# Reading a Two-Helix Minibinder Against a PadR-Family Regulator

The target was a PadR-family transcriptional regulator from the PVC group of bacteria, shown as a sequence that may cover only one domain. PadR proteins are best known as DNA-binding regulators of transcription.

Target sequence: MPKIADCPCTGATLNKLVQPALLATLARGPMCGYRIAENLARLPIVKGERPDTTGLYRTLRSMEKRGLVVSKWAQSKVGPNRRLYRLTPAGTACLERWVQTLLDYHRAIADLLAKTRSACARLRPSRRRGTNDARVQSGGSALHRSRSRSGDGNASGGLPGQ

The binder was a minibinder of 77 residues that met the target with two helices.

Starting design: MSRLSPRERRILEDLIERIEDLIDFTSDIQYIIVEYARRRGGEGAEEFIRRVERLSRSLIRELKEFKREVKEILRES

A model of the two together, with the target as the first chain:
């Protein structure tokens, strides 16, 4: 039966970056939930999607059930004992897959940008101007060769050729 | 100068918000990837990091440029 329902590395929850951020944080070494929260606060996370403390511990528990992290109680000198979390080999492999998924996302955003920009261009006033009537020295022609170096995109939002 | 219908104007306003979301998302993605690569290290890590940073800066620049273009369309209508 389907094992896809809870696979964190498939991108099924790509609108939530908390899991890959947690995995990347724990790649730095074992740490308790309090320190994980501190490190997570330093990382950029999609606006408005950072979990509160309860949500963080729920996510860690779910990851432990899936074998991505393990935890053990550790004695603390200055307060109650604390639970330390650490990546397992499966957690490291999951993080590596997340990195590839995020790179694919980067390319998908670039592609979406190009398509959306093209569609939006159709909302501008006519690009044909001067239909050969005598005054068509559109002054803007100068940039075209923008060094021509790149396809046709002078406003392709991009680096010509790069 | 073309006239935008009220519906077209709302679509462009929504598009601006989506572009802003994509800029934030791209920045978050870059940070996660770079943090992982720095901690893992290894051969080629520095070159990989520079490549990701360059790609992200370029994409963010293009997104900001597009946002400006959409705002201009809204002003001209």
């Amino acid at each position: 039966m389907p094992k896809i329902a809870d696979c964190p590395c498939t991108g099924a929850t790509l609108n939530k970056l908390v899991q890959p951020a947690l995995l990347a944080t724990l790649a730095r070494g074992p740490m308790c939930g309090y320190r994980i929260a501190e490190n997570l606060a330093r990382l950029p996370i999609v606006k408005g999607e950072r979990p509160d403390t309860t949500g963080l511990y729920r996510t860690l528990r779910s990851m432990e059930k899936r074998g991505l992290v393990v935890s053990k109680w550790a004695q603390s000198k200055v307060g109650p004992n604390r639970r330390l979390y650490r990546l397992t080999p499966a957690g490291t492999a999951c993080l590596e897959r997340w990195v590839q998924t995020l790179l694919d996302y980067h390319r998908a955003i670039a592609d979406l940008l190009a398509k959306t920009r093209s569609a939006c261009a159709r909302l501008r006033p006519s690009r044909r101007r001067g239909t050969n009537d005598a005054r068509v020295q559109s002054g803007g022609s100068a940039l075209h060769r923008s060094r021509s170096r790149s396809g046709d995109g002078n406003a392709s939002g991009g680096l010509p050729g790069q | 100068m073309s006239r935008l219908s009220p519906r077209e104007r709302r679509i462009l306003e929504d598009l601006i918000e989506r572009i802003e979301d994509l800029i934030d998302f791209t920045s978050d993605i870059q940070y996660i990837i770079v943090e992982y690569a720095r901690r893992r290290g290894g051969e080629g890590a520095e070159e990989f990091i520079r490549r990701v940073e360059r790609l992200s800066r370029s994409l963010i620049r293009e997104l900001k440029e597009f946002k400006r273009e959409v705002k201009e369309i809204l002003r001209e209508s």

No laboratory measurement supports anything below: the structures and the rankings alike were computed.

The site was mostly greasy. Target helices supplied L17, P20, A21, L102, I109 and L113, among others, and a nearby loop added L43 and K47. Charge was scattered around this surface, with R28, E96, R117 and R124 all in reach. Binder helix 1 supplied F25, I29, I32 and I33 to the greasy part, while E35 paired with target R28. Binder helix 2 ran past target H106, L113 and R117, using L59, L63, F66 and E69. Each mutant below was compared with the incumbent, the best design up to that point.

## 1. L to R at position 22

L22, on binder helix 1, rested against target I109. The mutation exchanged a greasy side chain for a long, positively charged one.

Predicted affinity was essentially unchanged, and the starting design remained the incumbent. R22 lost I109 and only grazed target Y105. The modelled complex shifted, and binder R39 and E76 gained polar contacts with target A27 and R124. Those gains may have offset the lost greasy contact.

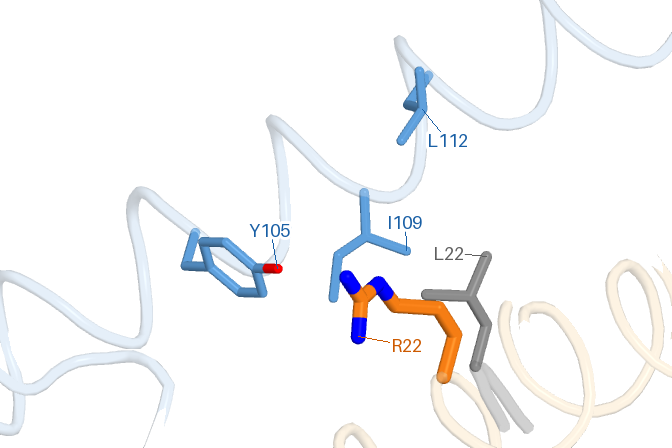
Close-up of L to R at position 22, with the old side chain in gray, the new one in orange and target residues Y105, I109 and L112 in blue. These views use one predicted model apiece and draw its polar contacts as dashes; a bond that most other predictions lack is treated as absent in the text.

## 2. L to A at position 59

L59, on binder helix 2, was packed among target H106, I109 and A110. Alanine is also nonpolar, but much smaller.

This mutant ranked lower, so L59 stayed. The model gave no reliable placement for A59 against the target. A likely reason is size: alanine has too little side chain to replace leucine's greasy contact.

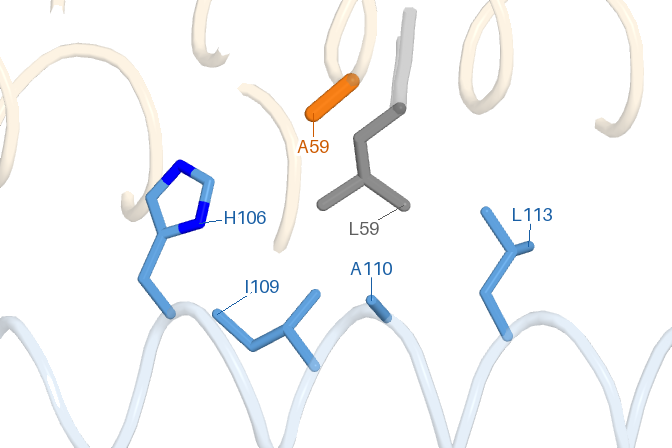
Close-up of L to A at position 59, with target residues H106, I109, A110 and L113.

## 3. F to H at position 66

F66, on helix 2, lay against target L113, T116, R117 and C120. Histidine kept an aromatic ring but made it smaller and more polar.

Predicted binding was stronger, and H66 was carried forward in a new incumbent. The histidine kept all four neighbors and added an H-bond to T116. That polar contact, made without giving up the packing, probably helped, although the complex also shifted and binder R39 now H-bonded to the backbone of target A27.

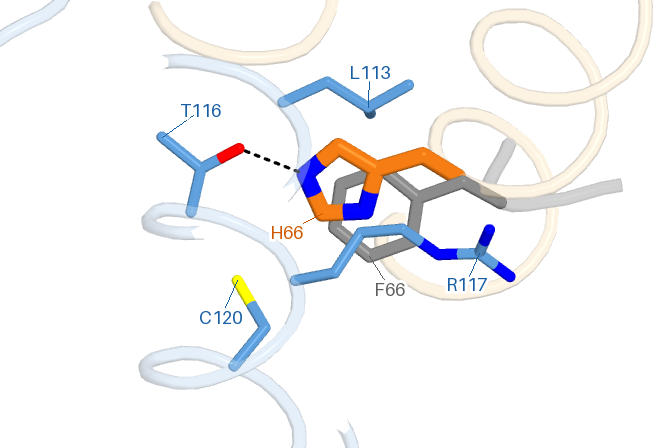
Close-up of F to H at position 66, with target residues L113, T116, R117 and C120.

## 4. D to E at position 28

In the incumbent, D28 on helix 1 touched target P44 and I45, and its side chain H-bonded to the backbone of I45. Glutamate has the same charge on a longer side chain.

The ranking barely moved, and D28 was retained. E28 reached L17 as well as P44 and I45, and H-bonded to the backbone of both I45 and V46. The extra reach brought no predicted gain, and the contacts alone do not say why.

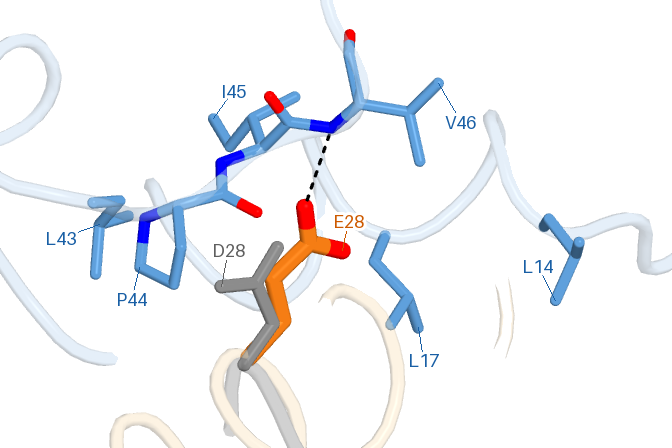
Close-up of D to E at position 28, with target residues L14, L17, L43, P44, I45 and V46.

## 5. E to D at position 69

E69, on helix 2, formed a salt bridge with target R117. Aspartate kept the negative charge on a shorter side chain.

No clear difference in predicted affinity followed, and the incumbent stood. D69 made only slight contact with R117, probably because it is shorter. Binder E62 meanwhile gained contact with target L113, so the loss did not come alone.

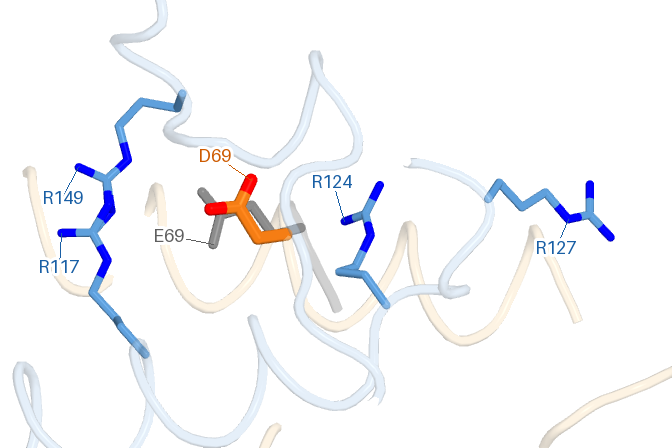
Close-up of E to D at position 69, with target residues R117, R124, R127 and R149.

## 6. D to P at position 28

The same helix 1 position was tested again, where D28 touched P44 and I45 and H-bonded to the I45 backbone. Proline removed both the charge and the side chain's H-bonding ability.

This mutant ranked level with the incumbent, which kept D28. P28 touched L17 and P44, but the H-bond was gone. The complex shifted, F25 lost I109, and F48 and L55 gained contacts with L103 and H106. With so many changes at once, the level result has no single explanation.

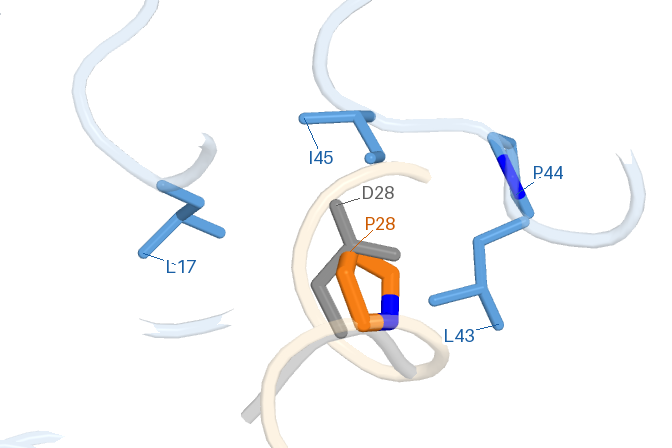
Close-up of D to P at position 28, with target residues L17, L43, P44 and I45.

## 7. L to I at position 55

L55, on helix 2, made only marginal contact with target H106. Isoleucine is equally greasy but differently shaped.

The mutation was expected to reduce affinity, and L55 stayed. I55 had no lasting contact with the target, while binder D24 gained a salt bridge with K47 and I29 touched H106. Losing so slight a contact hardly accounts for the drop, so the cause remains open.

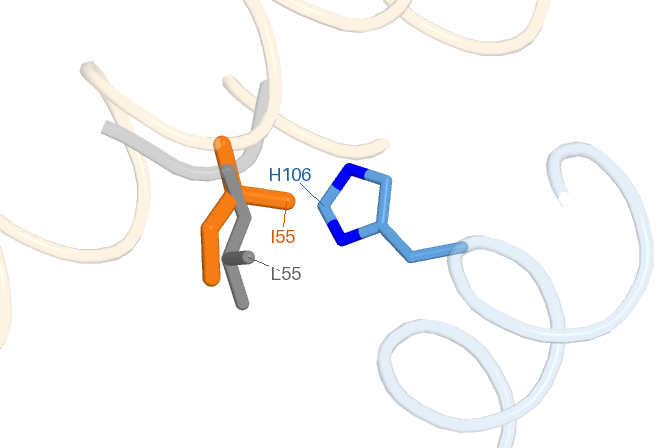
Close-up of L to I at position 55, with target residue H106.

## 8. Y to M at position 31, with E to Q at position 62

Y31, on helix 1, rested on target L43, and E62, on helix 2, formed a salt bridge with R117. The mutations replaced an aromatic residue with a flexible greasy one, and a charged residue with a neutral one.

The pair left the predicted ranking about where it was, and neither mutation was kept. M31 still covered L43, and Q62 exchanged its salt bridge for contact with L113. Methionine is greasy enough to suit L43, but the pairing hides any small effect of either mutation.

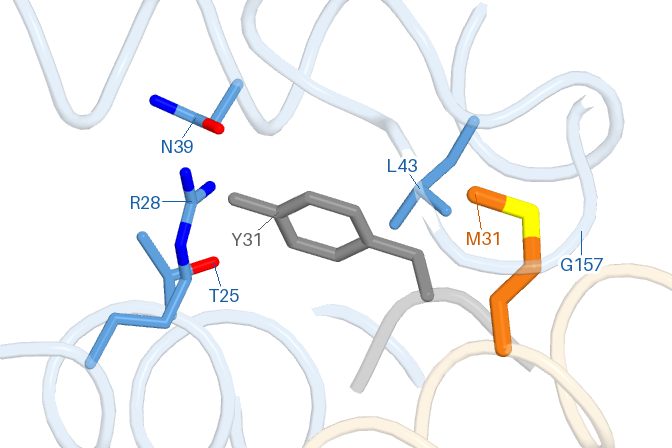
Close-up of Y to M at position 31, with target residues T25, R28, N39, L43 and G157.

## 9. Y to E at position 31

Position 31 was then changed alone. Y31 still lay against L43, and glutamate put a negative charge there.

Again the ranking held steady, and the incumbent kept Y31. E31 remained against L43, and I29 gained H106, while R39 lost its H-bond to the A27 backbone. The contact with L43 probably tolerates different side chains, since tyrosine, methionine and glutamate all kept it.

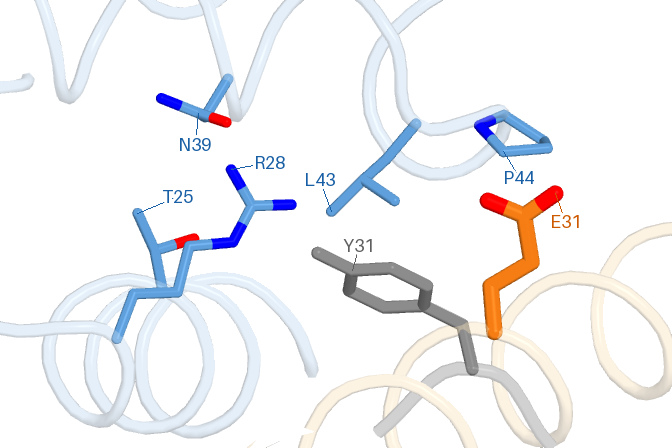
Close-up of Y to E at position 31, with target residues T25, R28, N39, L43 and P44.

## 10. E to Q at position 8, with R to A at position 39

Both positions were on helix 1. E8 had no stable contact with the target, while R39 touched A27 and H-bonded to its backbone. The mutations neutralized E8 and cut R39 back to a small, uncharged side chain.

The double mutant ranked higher and became the incumbent, carrying Q8 and A39 alongside H66. Q8 still had no stable contact, and A39 sat against A27 and R28. Removing a positive charge near R28 may have helped, but the two mutations were never separated, so neither can claim the gain.

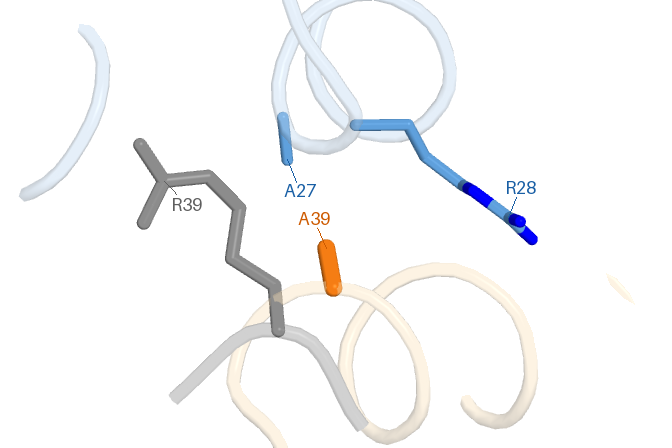
Close-up of R to A at position 39, with target residues A27 and R28.

## 11. I to A at position 29, with I to M at position 33

I29 touched target L102, and I33 touched V99, L102 and L103, all from helix 1. One mutation shortened a greasy side chain and the other made one more flexible.

Predicted affinity stayed about level, and both isoleucines were retained. A29 and M33 kept the listed neighbors of the residues they replaced. F25 and F48 gained greasy contacts as the complex shifted, while E72 lost its salt bridge with R124. Preserved greasy contact may explain the small effect.

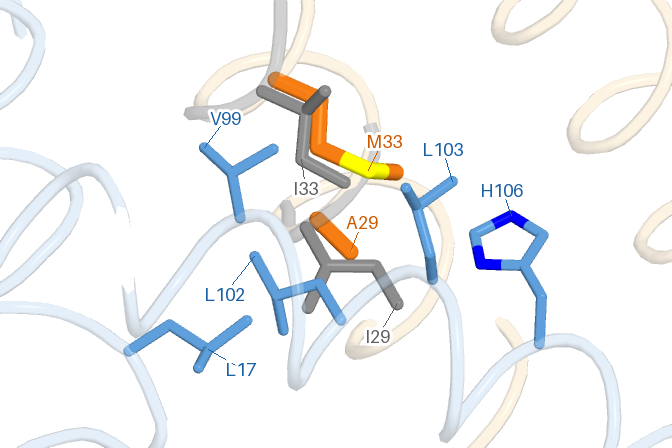
Close-up of I to M at position 33 and I to A at position 29, the old binder laid onto the new pose, with target residues L17, V99, L102, L103 and H106.

## 12. L to M at position 63

L63, on helix 2, packed against target L113. Methionine is also greasy, but longer and more flexible.

The mutant was predicted to bind about as well as the incumbent, which kept L63. M63 held L113 and also reached I109, while L55 regained contact with H106. Similar greasy character probably made this a mild exchange.

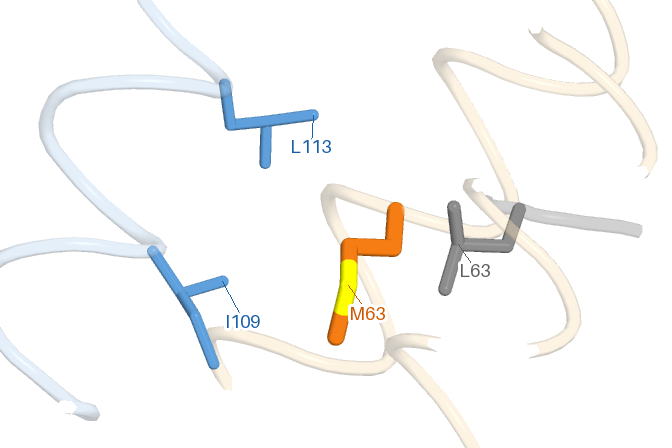
Close-up of L to M at position 63, with target residues I109 and L113.

## 13. I to K at position 29

I29 touched L102 from helix 1. Lysine brought a long side chain with a positive charge.

There was no clear shift in ranking, and I29 remained. K29 kept L102, touched H106 and H-bonded to it, but binder S56 lost its own H-bond to H106. One polar contact may simply have replaced another.

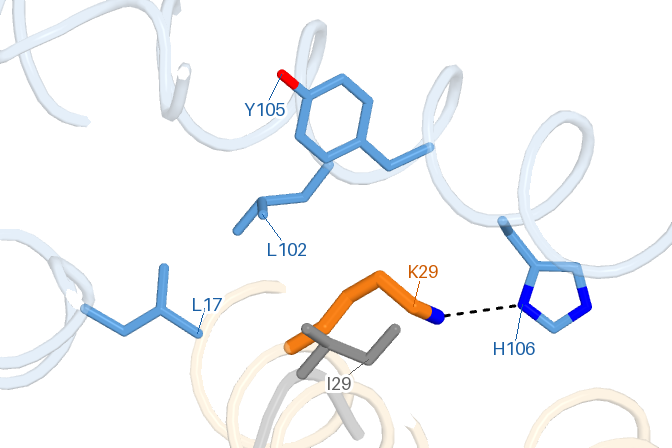
Close-up of I to K at position 29, with target residues L17, L102, Y105 and H106.

## 14. D to S at position 28

D28 still touched P44 and I45 and H-bonded to the I45 backbone. Serine is smaller and uncharged, but can still H-bond.

This mutation was expected to enhance affinity, and S28 joined H66, Q8 and A39 in the new incumbent. S28 touched L43 and I45 and kept the backbone H-bond. Aspartate and glutamate had the H-bond with a charge, and proline had neither, so serine's neutral polarity is a plausible advantage. Other contacts changed too: D24 gained I45, while S56 lost its H-bond to H106.

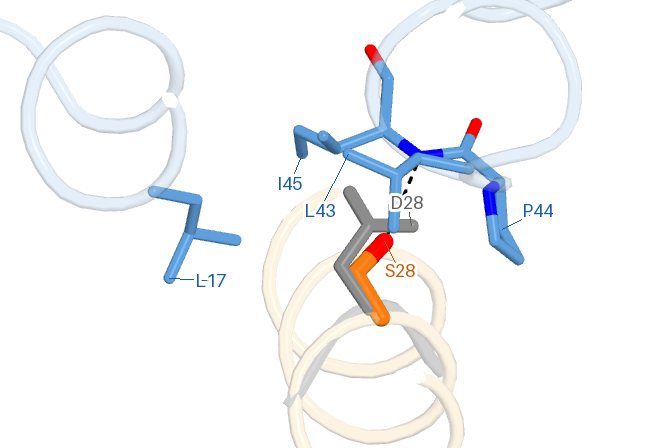
Close-up of D to S at position 28, with target residues L17, L43, P44 and I45.

## 15. E to R at position 65

E65, on helix 2, had only a slight contact with R117. Arginine reversed its charge.

The predicted ranking was much the same, and E65 stayed. R65 placed a second positive charge near R117, which should be unfavorable, but no clear penalty appeared. The contacts do not explain why.

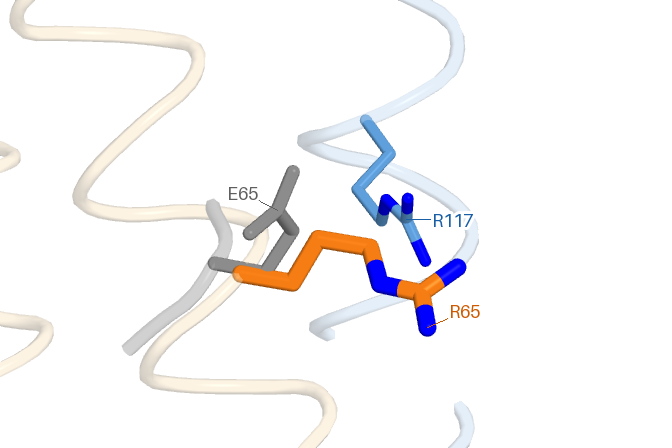
Close-up of E to R at position 65, with target residue R117.

## 16. F to L at position 25, with H to I at position 66

F25, on helix 1, touched T13, L17, I45, Y105 and I109. H66, on helix 2, covered L113, T116, R117 and C120 and H-bonded to T116. Both mutations replaced a ring with a branched greasy side chain.

Predicted binding was far weaker, and both mutations were dropped. L25 kept only L17, and I66 made slight contact with L113 and R117. Contacts from L12, D21 and L22 disappeared as well. Losing two aromatic side chains probably opened the interface, but the share owed to each is unknown.

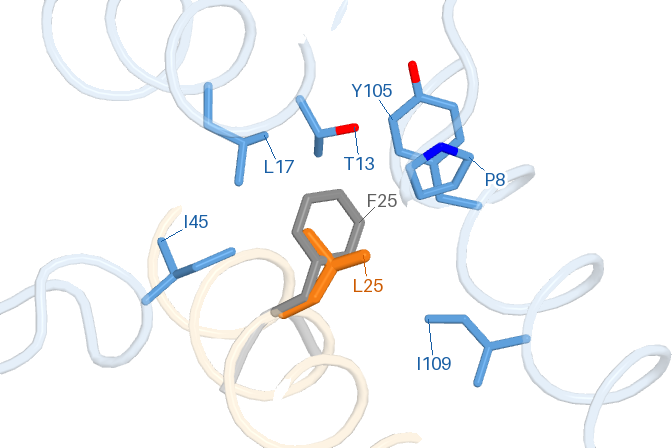
Close-up of F to L at position 25, with target residues P8, T13, L17, I45, Y105 and I109.

## 17. E to P at position 35

E35, on helix 1, formed a salt bridge with R28. Proline cannot carry that charge.

The mutant ranked lower, and E35 stayed. P35 still touched R28, but without the salt bridge, and I29 and I32 each lost a greasy contact. The missing charge pair is a likely part of the cause.

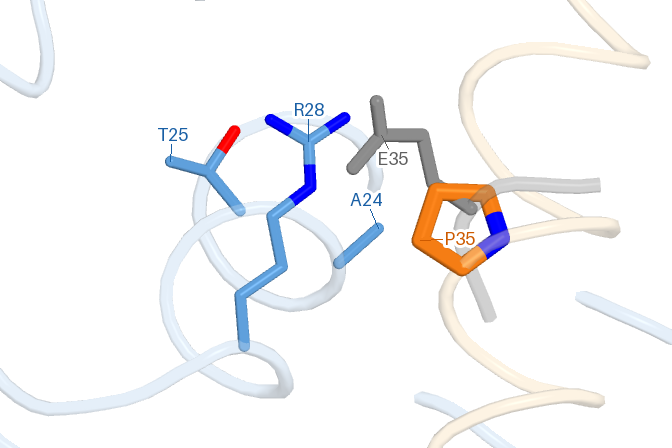
Close-up of E to P at position 35, with target residues A24, T25 and R28.

## The final design

The overall best was therefore the incumbent from mutant 14, carrying Q8, S28, A39 and H66. It ranked far higher than the starting design, and its interface was modelled with confidence.

Final design: MSRLSPRQRRILEDLIERIEDLIDFTSSIQYIIVEYARARGGEGAEEFIRRVERLSRSLIRELKEHKREVKEILRES

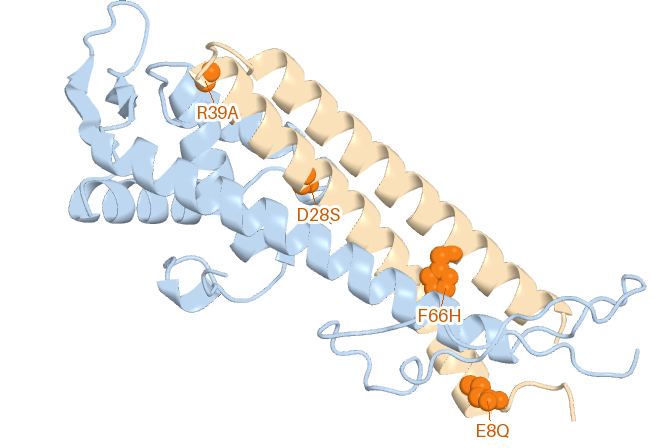
The whole final complex, with the target in pale blue, the binder in pale orange and the side chains that differ from the start as orange spheres.

## What this target wants from a binder

The predictions favor a greasy core with a few well-placed polar contacts. On helix 2, position 59 favored leucine over the smaller alanine, and position 55 favored leucine over isoleucine, though the contacts do not show why. On helix 1, F25 reached across T13, L17, I45, Y105 and I109. Losing it together with H66 was predicted to be very costly, so a large aromatic is the cautious choice there.

Position 66 favored histidine, which combined packing with an H-bond to T116. Position 28, beside L43 and I45, favored a small, neutral side chain that can H-bond to the backbone of I45. Position 35 favored a negative charge facing R28. Alanine suited position 39 in the best design, but its benefit was never separated from that of Q8.

Other positions looked forgiving. Leucine and methionine ranked alike at 63, as did tyrosine and glutamate at 31, isoleucine and lysine at 29, and leucine and arginine at 22. Near R117, neither shortening E69 nor reversing the charge of E65 changed the ranking clearly.

What the predictions advise against is shrinking L59, removing the charge of E35, or giving up the rings at 25 and 66 together. They also warn against counting contacts: E28 and K29 both gained some without ranking higher.